Client: How can a binder grip a surface where oily side chains lie among charged ones, without burying a charge unpaired? My target is a bacterial undecaprenyl-phosphate 4-deoxy-4-formamido-L-arabinose transferase.

Target sequence: MYQGKKIIVVLPAYNAAATLEQTVADLPGVVDEIILVDDGSSDDTIKLAQRLGLFVFAHQRNRGYGANQKSCYRLALERGADIVVMVHPDYQYDPRLVSYFASFIADDYFDVMLGSRVRSRQETLRGGMPIYKYYANRFLTFVENLATGQNLSEWHTGMRAYSREVLSSLDFSKTSDDFIFDTQVLLQIVQRKWRIGEIPVPVRYFSEASSINWRRGLRYGVGTLFLAIFYFFGYRP

Starting nanobody: QVQLQESGGGLVQAGGSLRLSCAASGSGGPIELAGWYRQAPGKQREFVAISLDDDTDYAGSVKGRFTISRDNAKNTVYLQMNSLEPEDTAVYYCNVFIGYKSYWGQGTQVTVSA

Backbone model:
Amino acid sequence: MYQGKKIIVVLPAYNAAATLEQTVADLPGVVDEIILVDDGSSDDTIKLAQRLGLFVFAHQRNRGYGANQKSCYRLALERGADIVVMVHPDYQYDPRLVSYFASFIADDYFDVMLGSRVRSRQETLRGGMPIYKYYANRFLTFVENLATGQNLSEWHTGMRAYSREVLSSLDFSKTSDDFIFDTQVLLQIVQRKWRIGEIPVPVRYFSEASSINWRRGLRYGVGTLFLAIFYFFGYRP
Amino acid sequence: QVQLQESGGGLVQAGGSLRLSCAASGSGGPIELAGWYRQAPGKQREFVAISLDDDTDYAGSVKGRFTISRDNAKNTVYLQMNSLEPEDTAVYYCNVFIGYKSYWGQGTQVTVSA
């Protein structure tokens, strides 16, 4: 609870048993509820989440990155969240920062908060980001900012917070069930003129945490470019 | 405004069955998410069952005995409760999520006698 606002953290999970406990342990005390949505894990993710006392909802099969987030947001809103903070349970982002994400929304500075991994080239690469991901991120962000009139430091961060009003305004029938979901949501937020803030976040890249091979990464990048180009020419998600 | 009408509660002997119904009326569209919660005397309200899209989930204490279902044509949510135990005695609340808003029923009493 912060300023009378109910804060729910959502953990979209797939095979997260190795990092889940540390992620939950580092969550700040202002968090009222923690929801984990399991996307068909084959490891001990569900059992561990239950032992940690989380609210656990399990998909019967893997439905994809975007579908997992859609379930997270629907469940958080149904449980009365005023502010939803999305944290991946892979421990790449510092969960203690949740309080700062939530406070900027609760204090009415912004409607949406994004974590920015890219403050400087040296700082980001020292945090372990592979060099091809860094330059891909910079290129996609440049194109997205140009197409939308925004000046965001990046569009592809995995730590985000939303007000109830923002989430209620989104049309999830128009968003992908896969990785491009995050870009599609941001395009809807920009179209609806919600206020977007950014928080610098330290980045940790583990070799085990790299989940996208180069072919899937290329599909994601191309799909993102087409969305930005279509938006520039009048497509509205 | 969406309103919920719960029914099907009552008194039953241990080992018996009940079927709760929760009908949604009013404007607002289809049920996106539905759930059942319960509150025993002197206890906090606890999760029982939830239905989201094609997926369902249950509290461990009722798994295998209770089944949540929906009839979208009637905009109604059901809870089939089998093999009832005295510890299942509580007021049962329907919860539905329609148009990104949460709605709660008034509650229906379920009493399981030993």

Consultant: All structures and outcomes here come from comparing computed models, not from measurement. Each design is judged against the best so far, the reference. Numbering runs sequentially along each chain, without an antibody scheme. Substituted residues are always the binder's, and the partners they touch are the target's.

Client: What about glutamate in place of Asp53, which salt-bridges from CDR2 to Arg63 and Arg74, with leucine in place of Tyr100, which rests against Ser168 and Phe172 from CDR3?

Consultant: Predicted affinity decreases sharply, and no reliable binding geometry emerges. The longer acid may fit poorly, or the ring may be missed; the effects are inseparable.

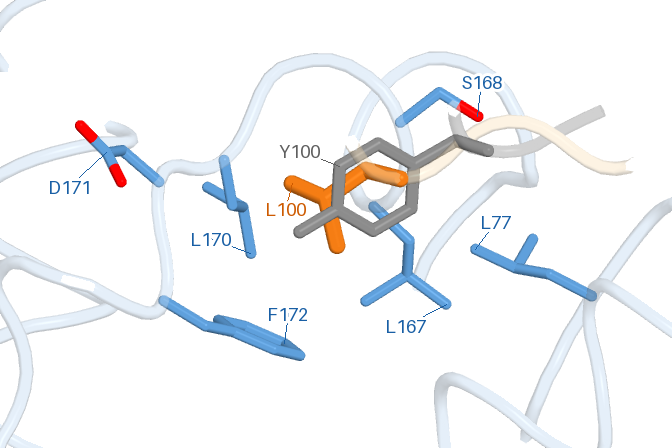
Leucine in place of Tyr100 near target Ser168 and Phe172, with the old side chain gray, the new orange and target residues blue. The close-ups each come from a single predicted structure, whose polar contacts are dashed; the text follows the consensus of the predictions, so the two can differ.

Client: And leucine in place of Thr56, a CDR2 residue grazing Phe57, Ala58 and Gln60, with tryptophan in place of Phe97, which meets Leu77 and Glu78 from CDR3?

Consultant: This ranks far lower, with the nanobody's placement uncertain. Either larger side chain could crowd the interface.

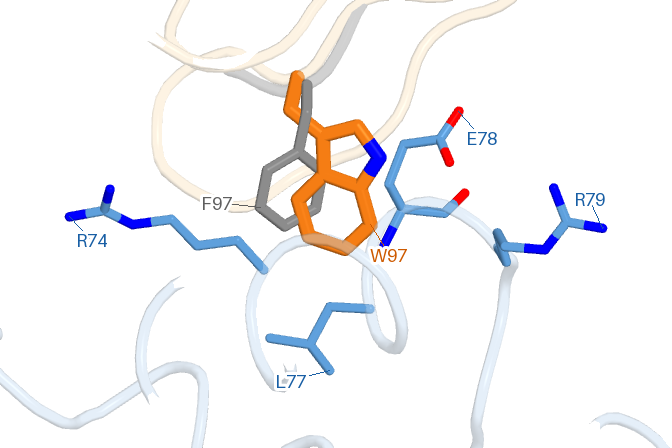
Tryptophan in place of Phe97, overlaid on the earlier pose near target Leu77 and Glu78.

Client: What of tryptophan in place of Asp53 alone, beside those two arginines?

Consultant: It is predicted to bind much more weakly and has no dependable pose. A bulky neutral ring presumably cannot replace an acid that pairs with two positive charges.

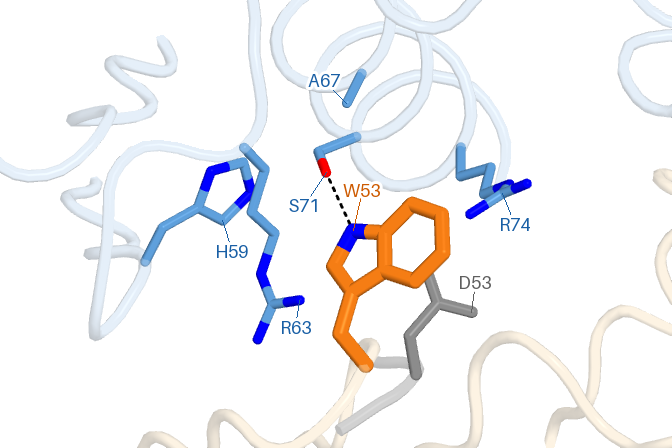
Tryptophan in place of Asp53, near target Arg63 and Arg74.

Client: In CDR2, take glutamate in place of Asp54, which brushes Gln60, and asparagine in place of Asp57, which touches target Phe57 and hydrogen-bonds to the Ala58 backbone.

Consultant: Predicted affinity increases, and both substitutions enter the reference. Glu54 forms a salt bridge with Arg61, while Asn57 keeps the old contacts. Glutamate's extra reach is a plausible reason, though neither change is isolated.

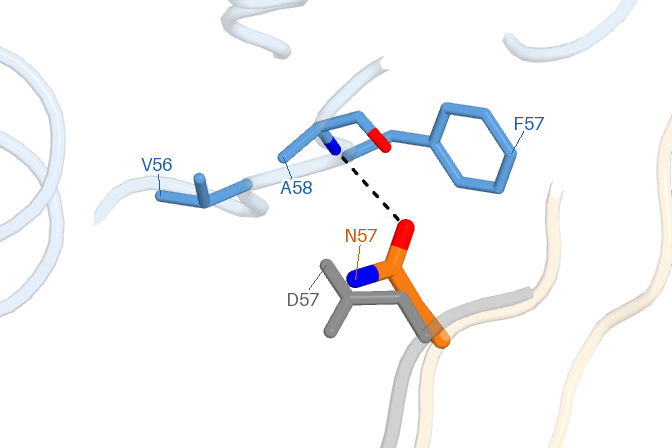
Asparagine in place of Asp57, near target Phe57 and Ala58.

Client: What about leucine in place of Phe97, against Leu77 and Glu78?

Consultant: The design ranks far higher and becomes the reference. Leu97 keeps both partners and adds Arg74. The binder's Tyr37 now meets Glu78, and its Tyr100 gains contact with Arg74 and a backbone hydrogen bond to Ser168. The smaller side chain probably lets its neighbours settle against the target helix.

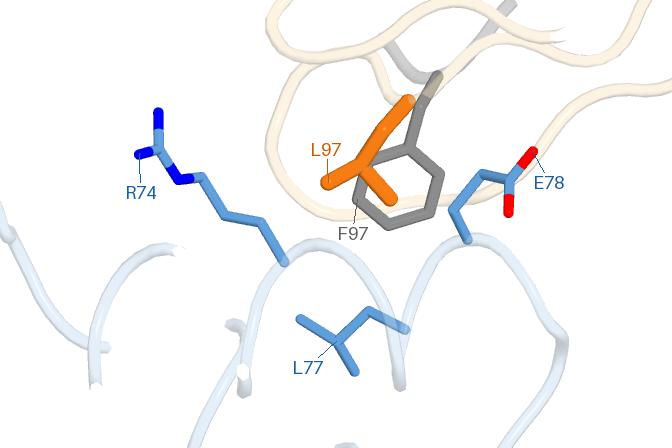
Leucine in place of Phe97, near target Arg74, Leu77 and Glu78.

Client: And serine in place of Asn57, which contacts Phe57 and the Ala58 backbone?

Consultant: Predicted affinity is essentially unchanged, so the reference stays. Ser57 still touches Phe57 but bonds to the Val56 backbone, and binder Glu32 gains a salt bridge to Arg74. One hydrogen bond to this strand seems as useful as another.

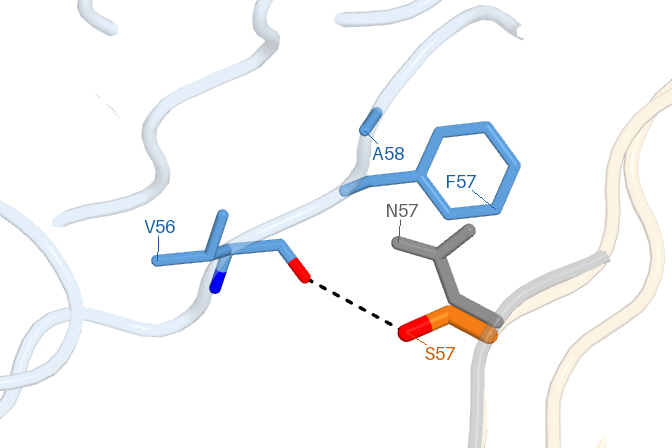
Serine in place of Asn57, near target Val56, Phe57 and Ala58.

Client: In CDR1, Glu32 only skims Arg74. What does aspartate in place of Glu32 do?

Consultant: It ranks about level and is not kept. Asp32 salt-bridges to Arg74, but the cost of shedding water may cancel the attraction.

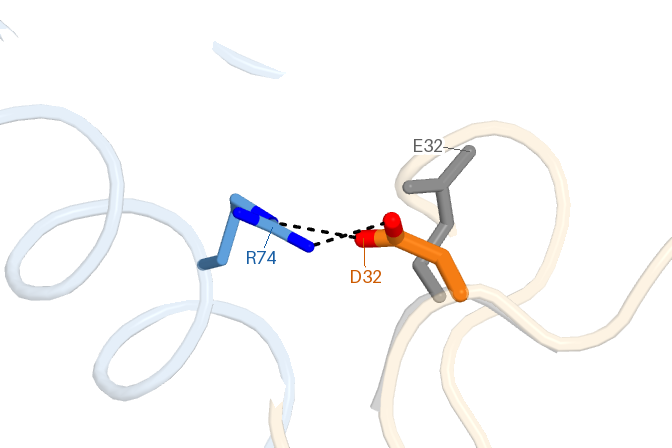
Aspartate in place of Glu32, near target Arg74.

Client: Suppose aspartate in place of Glu32 comes with isoleucine in place of Leu33, which lies against Arg74, Leu75 and Glu78?

Consultant: The ranking hardly moves, and neither is adopted. Asp32 pairs with Arg74 and Ile33 keeps all three partners, though binder Tyr100 loses Arg74. The similar hydrophobic side chain appears tolerated.

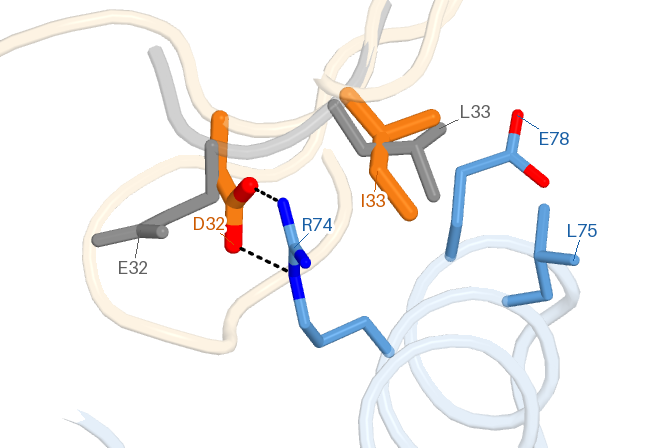
Isoleucine in place of Leu33 and aspartate in place of Glu32, near target Arg74, Leu75 and Glu78.

Client: How about tyrosine in place of Leu52, nestled against Phe57, Ser71, Arg74 and Leu75, with threonine in place of Glu54, the partner of Arg61?

Consultant: That design is predicted to bind more weakly. Tyr52 hydrogen-bonds to Arg74 but loses Leu75, and Thr54 trades the salt bridge for a hydrogen bond to Arg63. Binder Asp53 also loses its bridge to Arg74 and its packing against Arg63. The new bonds probably cannot repay those losses.

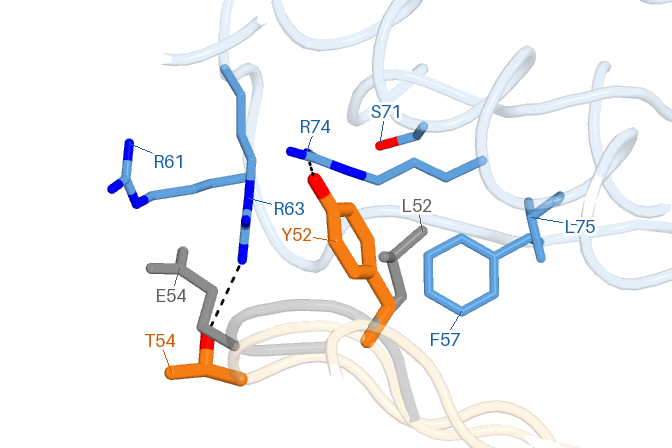
Tyrosine in place of Leu52 and threonine in place of Glu54, near target Phe57, Arg61, Arg63 and Arg74.

Client: In CDR3, consider isoleucine in place of Tyr100, which contacts Arg74, Ser168 and Phe172, and tyrosine in place of Ser102, which bonds to the Glu78 backbone.

Consultant: There is a large decrease in predicted affinity. Ile100 merely grazes Ser168 and Leu170. Tyr102 bonds to the Arg74 backbone and lies against Leu77 and Glu78, both of which binder Leu97 loses. One ring may be missed while the other displaces a useful neighbour.

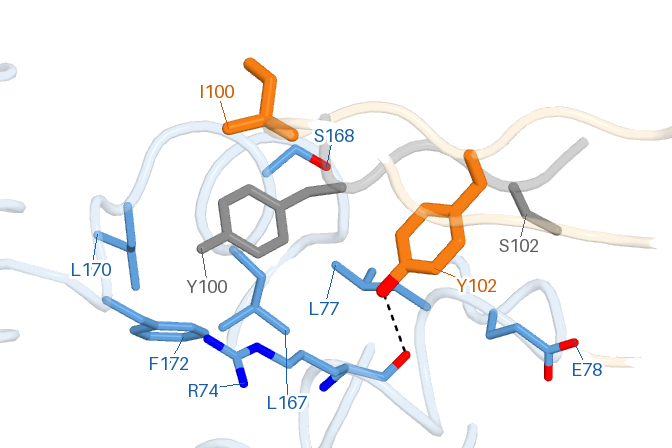
Isoleucine in place of Tyr100 and tyrosine in place of Ser102, near target Leu77, Glu78, Ser168 and Phe172.

Client: And serine in place of Gly28, a CDR1 residue with no lasting target contact?

Consultant: It ranks alongside the reference, which stands. Serine finds no partner either, which likely explains the tie.

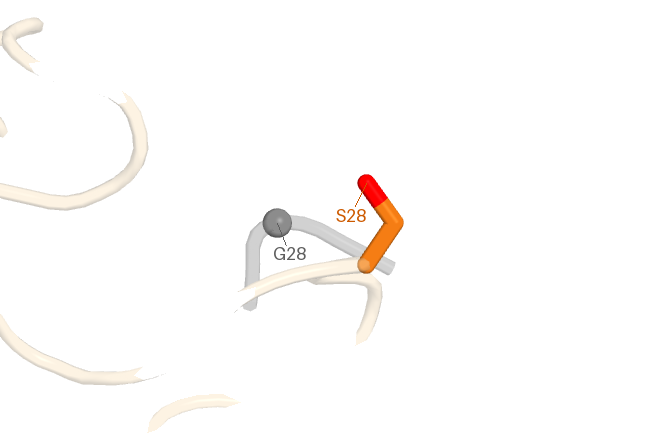
Serine in place of Gly28, with no target residue close enough to draw.

Client: What if aspartate in place of Glu32, near Arg74, joins serine in place of Asn57, on the target strand?

Consultant: Predicted affinity holds steady, and neither is carried forward. The Arg74 salt bridge and Val56 backbone bond both appear, seemingly adding no more together than apart.

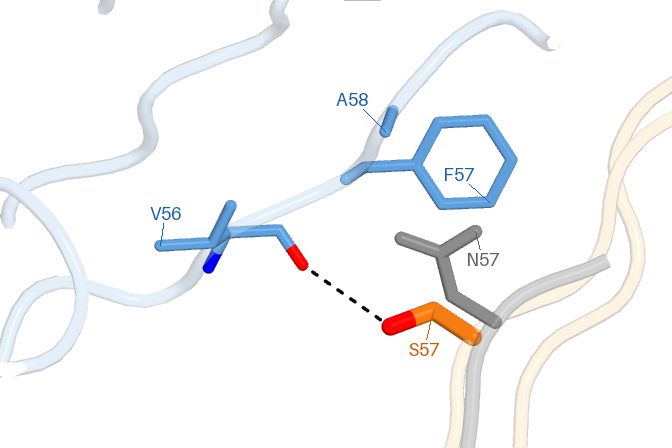
Serine in place of Asn57, beside target Val56, Phe57 and Ala58.

Client: What about glutamate in place of Leu33, against Arg74, Leu75 and Glu78, with phenylalanine in place of Asp53, which bridges Arg63 and Arg74?

Consultant: It ranks far lower, and no trustworthy pose is found. Likely causes are removing the arginines' partner and putting an acid near target Glu78, in unknown proportion.

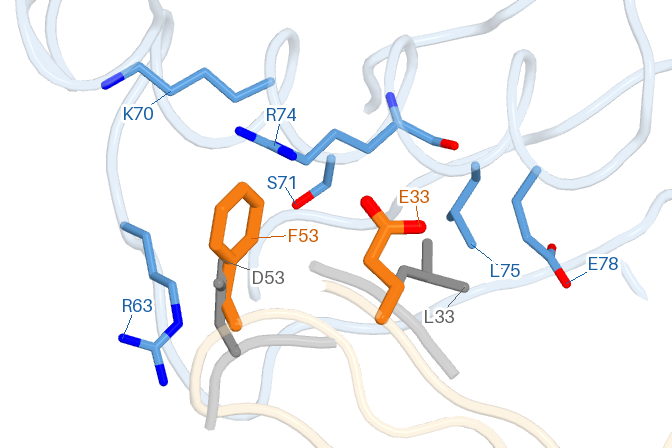
Phenylalanine in place of Asp53 and glutamate in place of Leu33, near target Arg63, Arg74, Leu75 and Glu78.

Client: And tyrosine in place of Glu32, at the edge of Arg74, with glutamine in place of Ser102, which touches Glu78 and bonds to its backbone?

Consultant: Predicted affinity decreases greatly. Tyr32 has no stable partner, and Gln102 keeps only the hydrogen bond. Binder Asp53 no longer packs against Arg63, nor Leu97 against Glu78. These modest changes do not fully explain so large a drop.

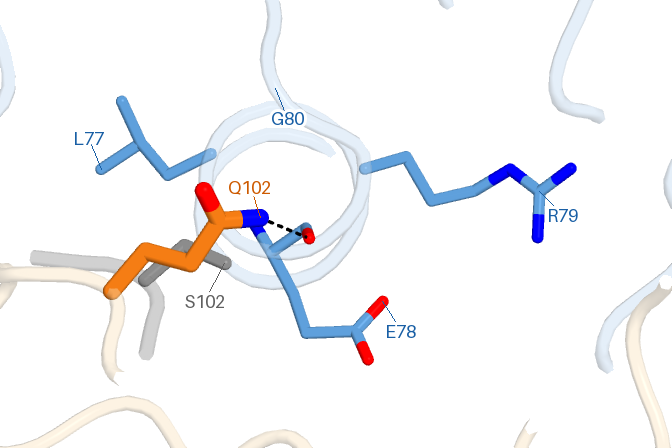
Glutamine in place of Ser102, near target Leu77, Glu78 and Arg79.

Client: Take isoleucine in place of Asn57, bonded to the Ala58 backbone, and tyrosine in place of Asn95, which bonds from CDR3 to Glu78's side chain and backbone.

Consultant: This ranks lower. Ile57 touches Phe57 and Tyr95 touches Glu78, but those hydrogen bonds vanish, as does the one from binder Tyr37 to Arg79. The losses probably outweigh new bonds between binder Glu32 and Arg74.

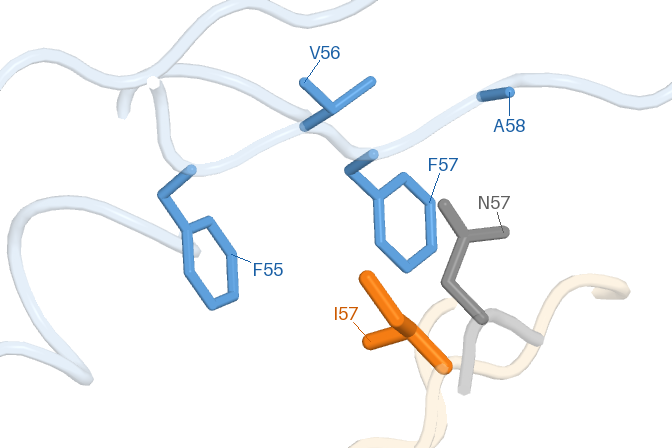
Isoleucine in place of Asn57, near target Phe57 and Ala58.

Client: What of glycine in place of Ala34, in CDR1 and without a consistent partner?

Consultant: Predicted binding is much the same, so alanine stays. Glycine makes no steady contact either, suggesting the methyl group matters little to the interface.

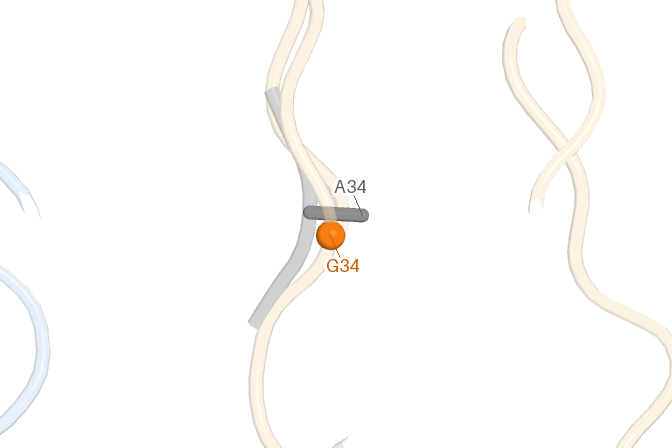
Glycine in place of Ala34, with no target residue near enough to show.

Client: And serine in place of Asn57, beside Phe57 and Ala58, with phenylalanine in place of Leu97, against Arg74, Leu77 and Glu78?

Consultant: The pair is predicted to bind more weakly. Ser57 bonds to the Val56 backbone again. Phe97 loses Arg74, as does binder Tyr100, and binder Tyr37 loses its packing against Glu78. Since serine alone is neutral, the restored ring is the likely cause.

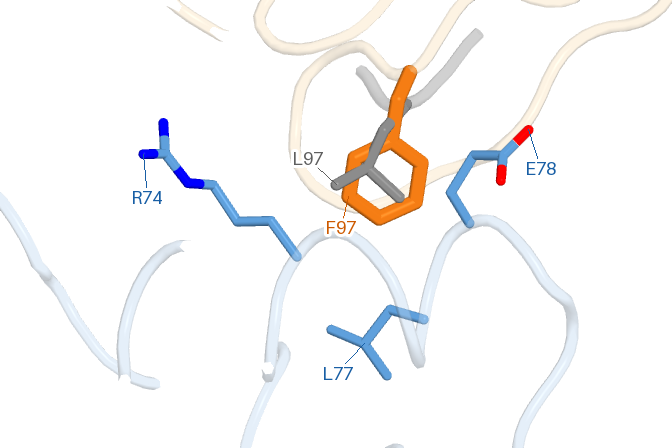
Phenylalanine in place of Leu97, near target Arg74, Leu77 and Glu78.

Client: Which design ranks highest overall?

Consultant: The one with glutamate in place of Asp54, asparagine in place of Asp57 and leucine in place of Phe97. It ranks far above the start, with a confidently predicted interface.

Its sequence: QVQLQESGGGLVQAGGSLRLSCAASGSGGPIELAGWYRQAPGKQREFVAISLDEDTNYAGSVKGRFTISRDNAKNTVYLQMNSLEPEDTAVYYCNVLIGYKSYWGQGTQVTVSA

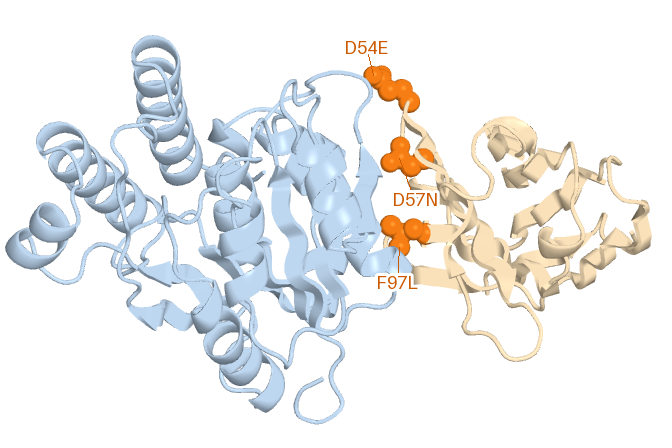
The whole final complex, with the target pale blue, the binder pale orange and side chains differing from the start as orange spheres.

Client: So what does this target want from a binder?

Consultant: The predictions favor acids at binder positions 53 to 55, facing target Arg61, Arg63 and Arg74. They favor aliphatic side chains at 33, 50, 52 and especially 97, covering target Phe57 and the helix around Leu75. Small polar residues suit 57, 95 and 102, where they bond to the target backbone, and tyrosine suits 100, against Ser168 and Phe172.

They argue against an aromatic ring at 53 or 97. Designs that enlarge 52, 95 or 102, or remove the ring at 100, also rank lower, though that evidence comes only from paired substitutions. An extra salt bridge from position 32 brings no predicted gain, so a new contact need not mean a better design.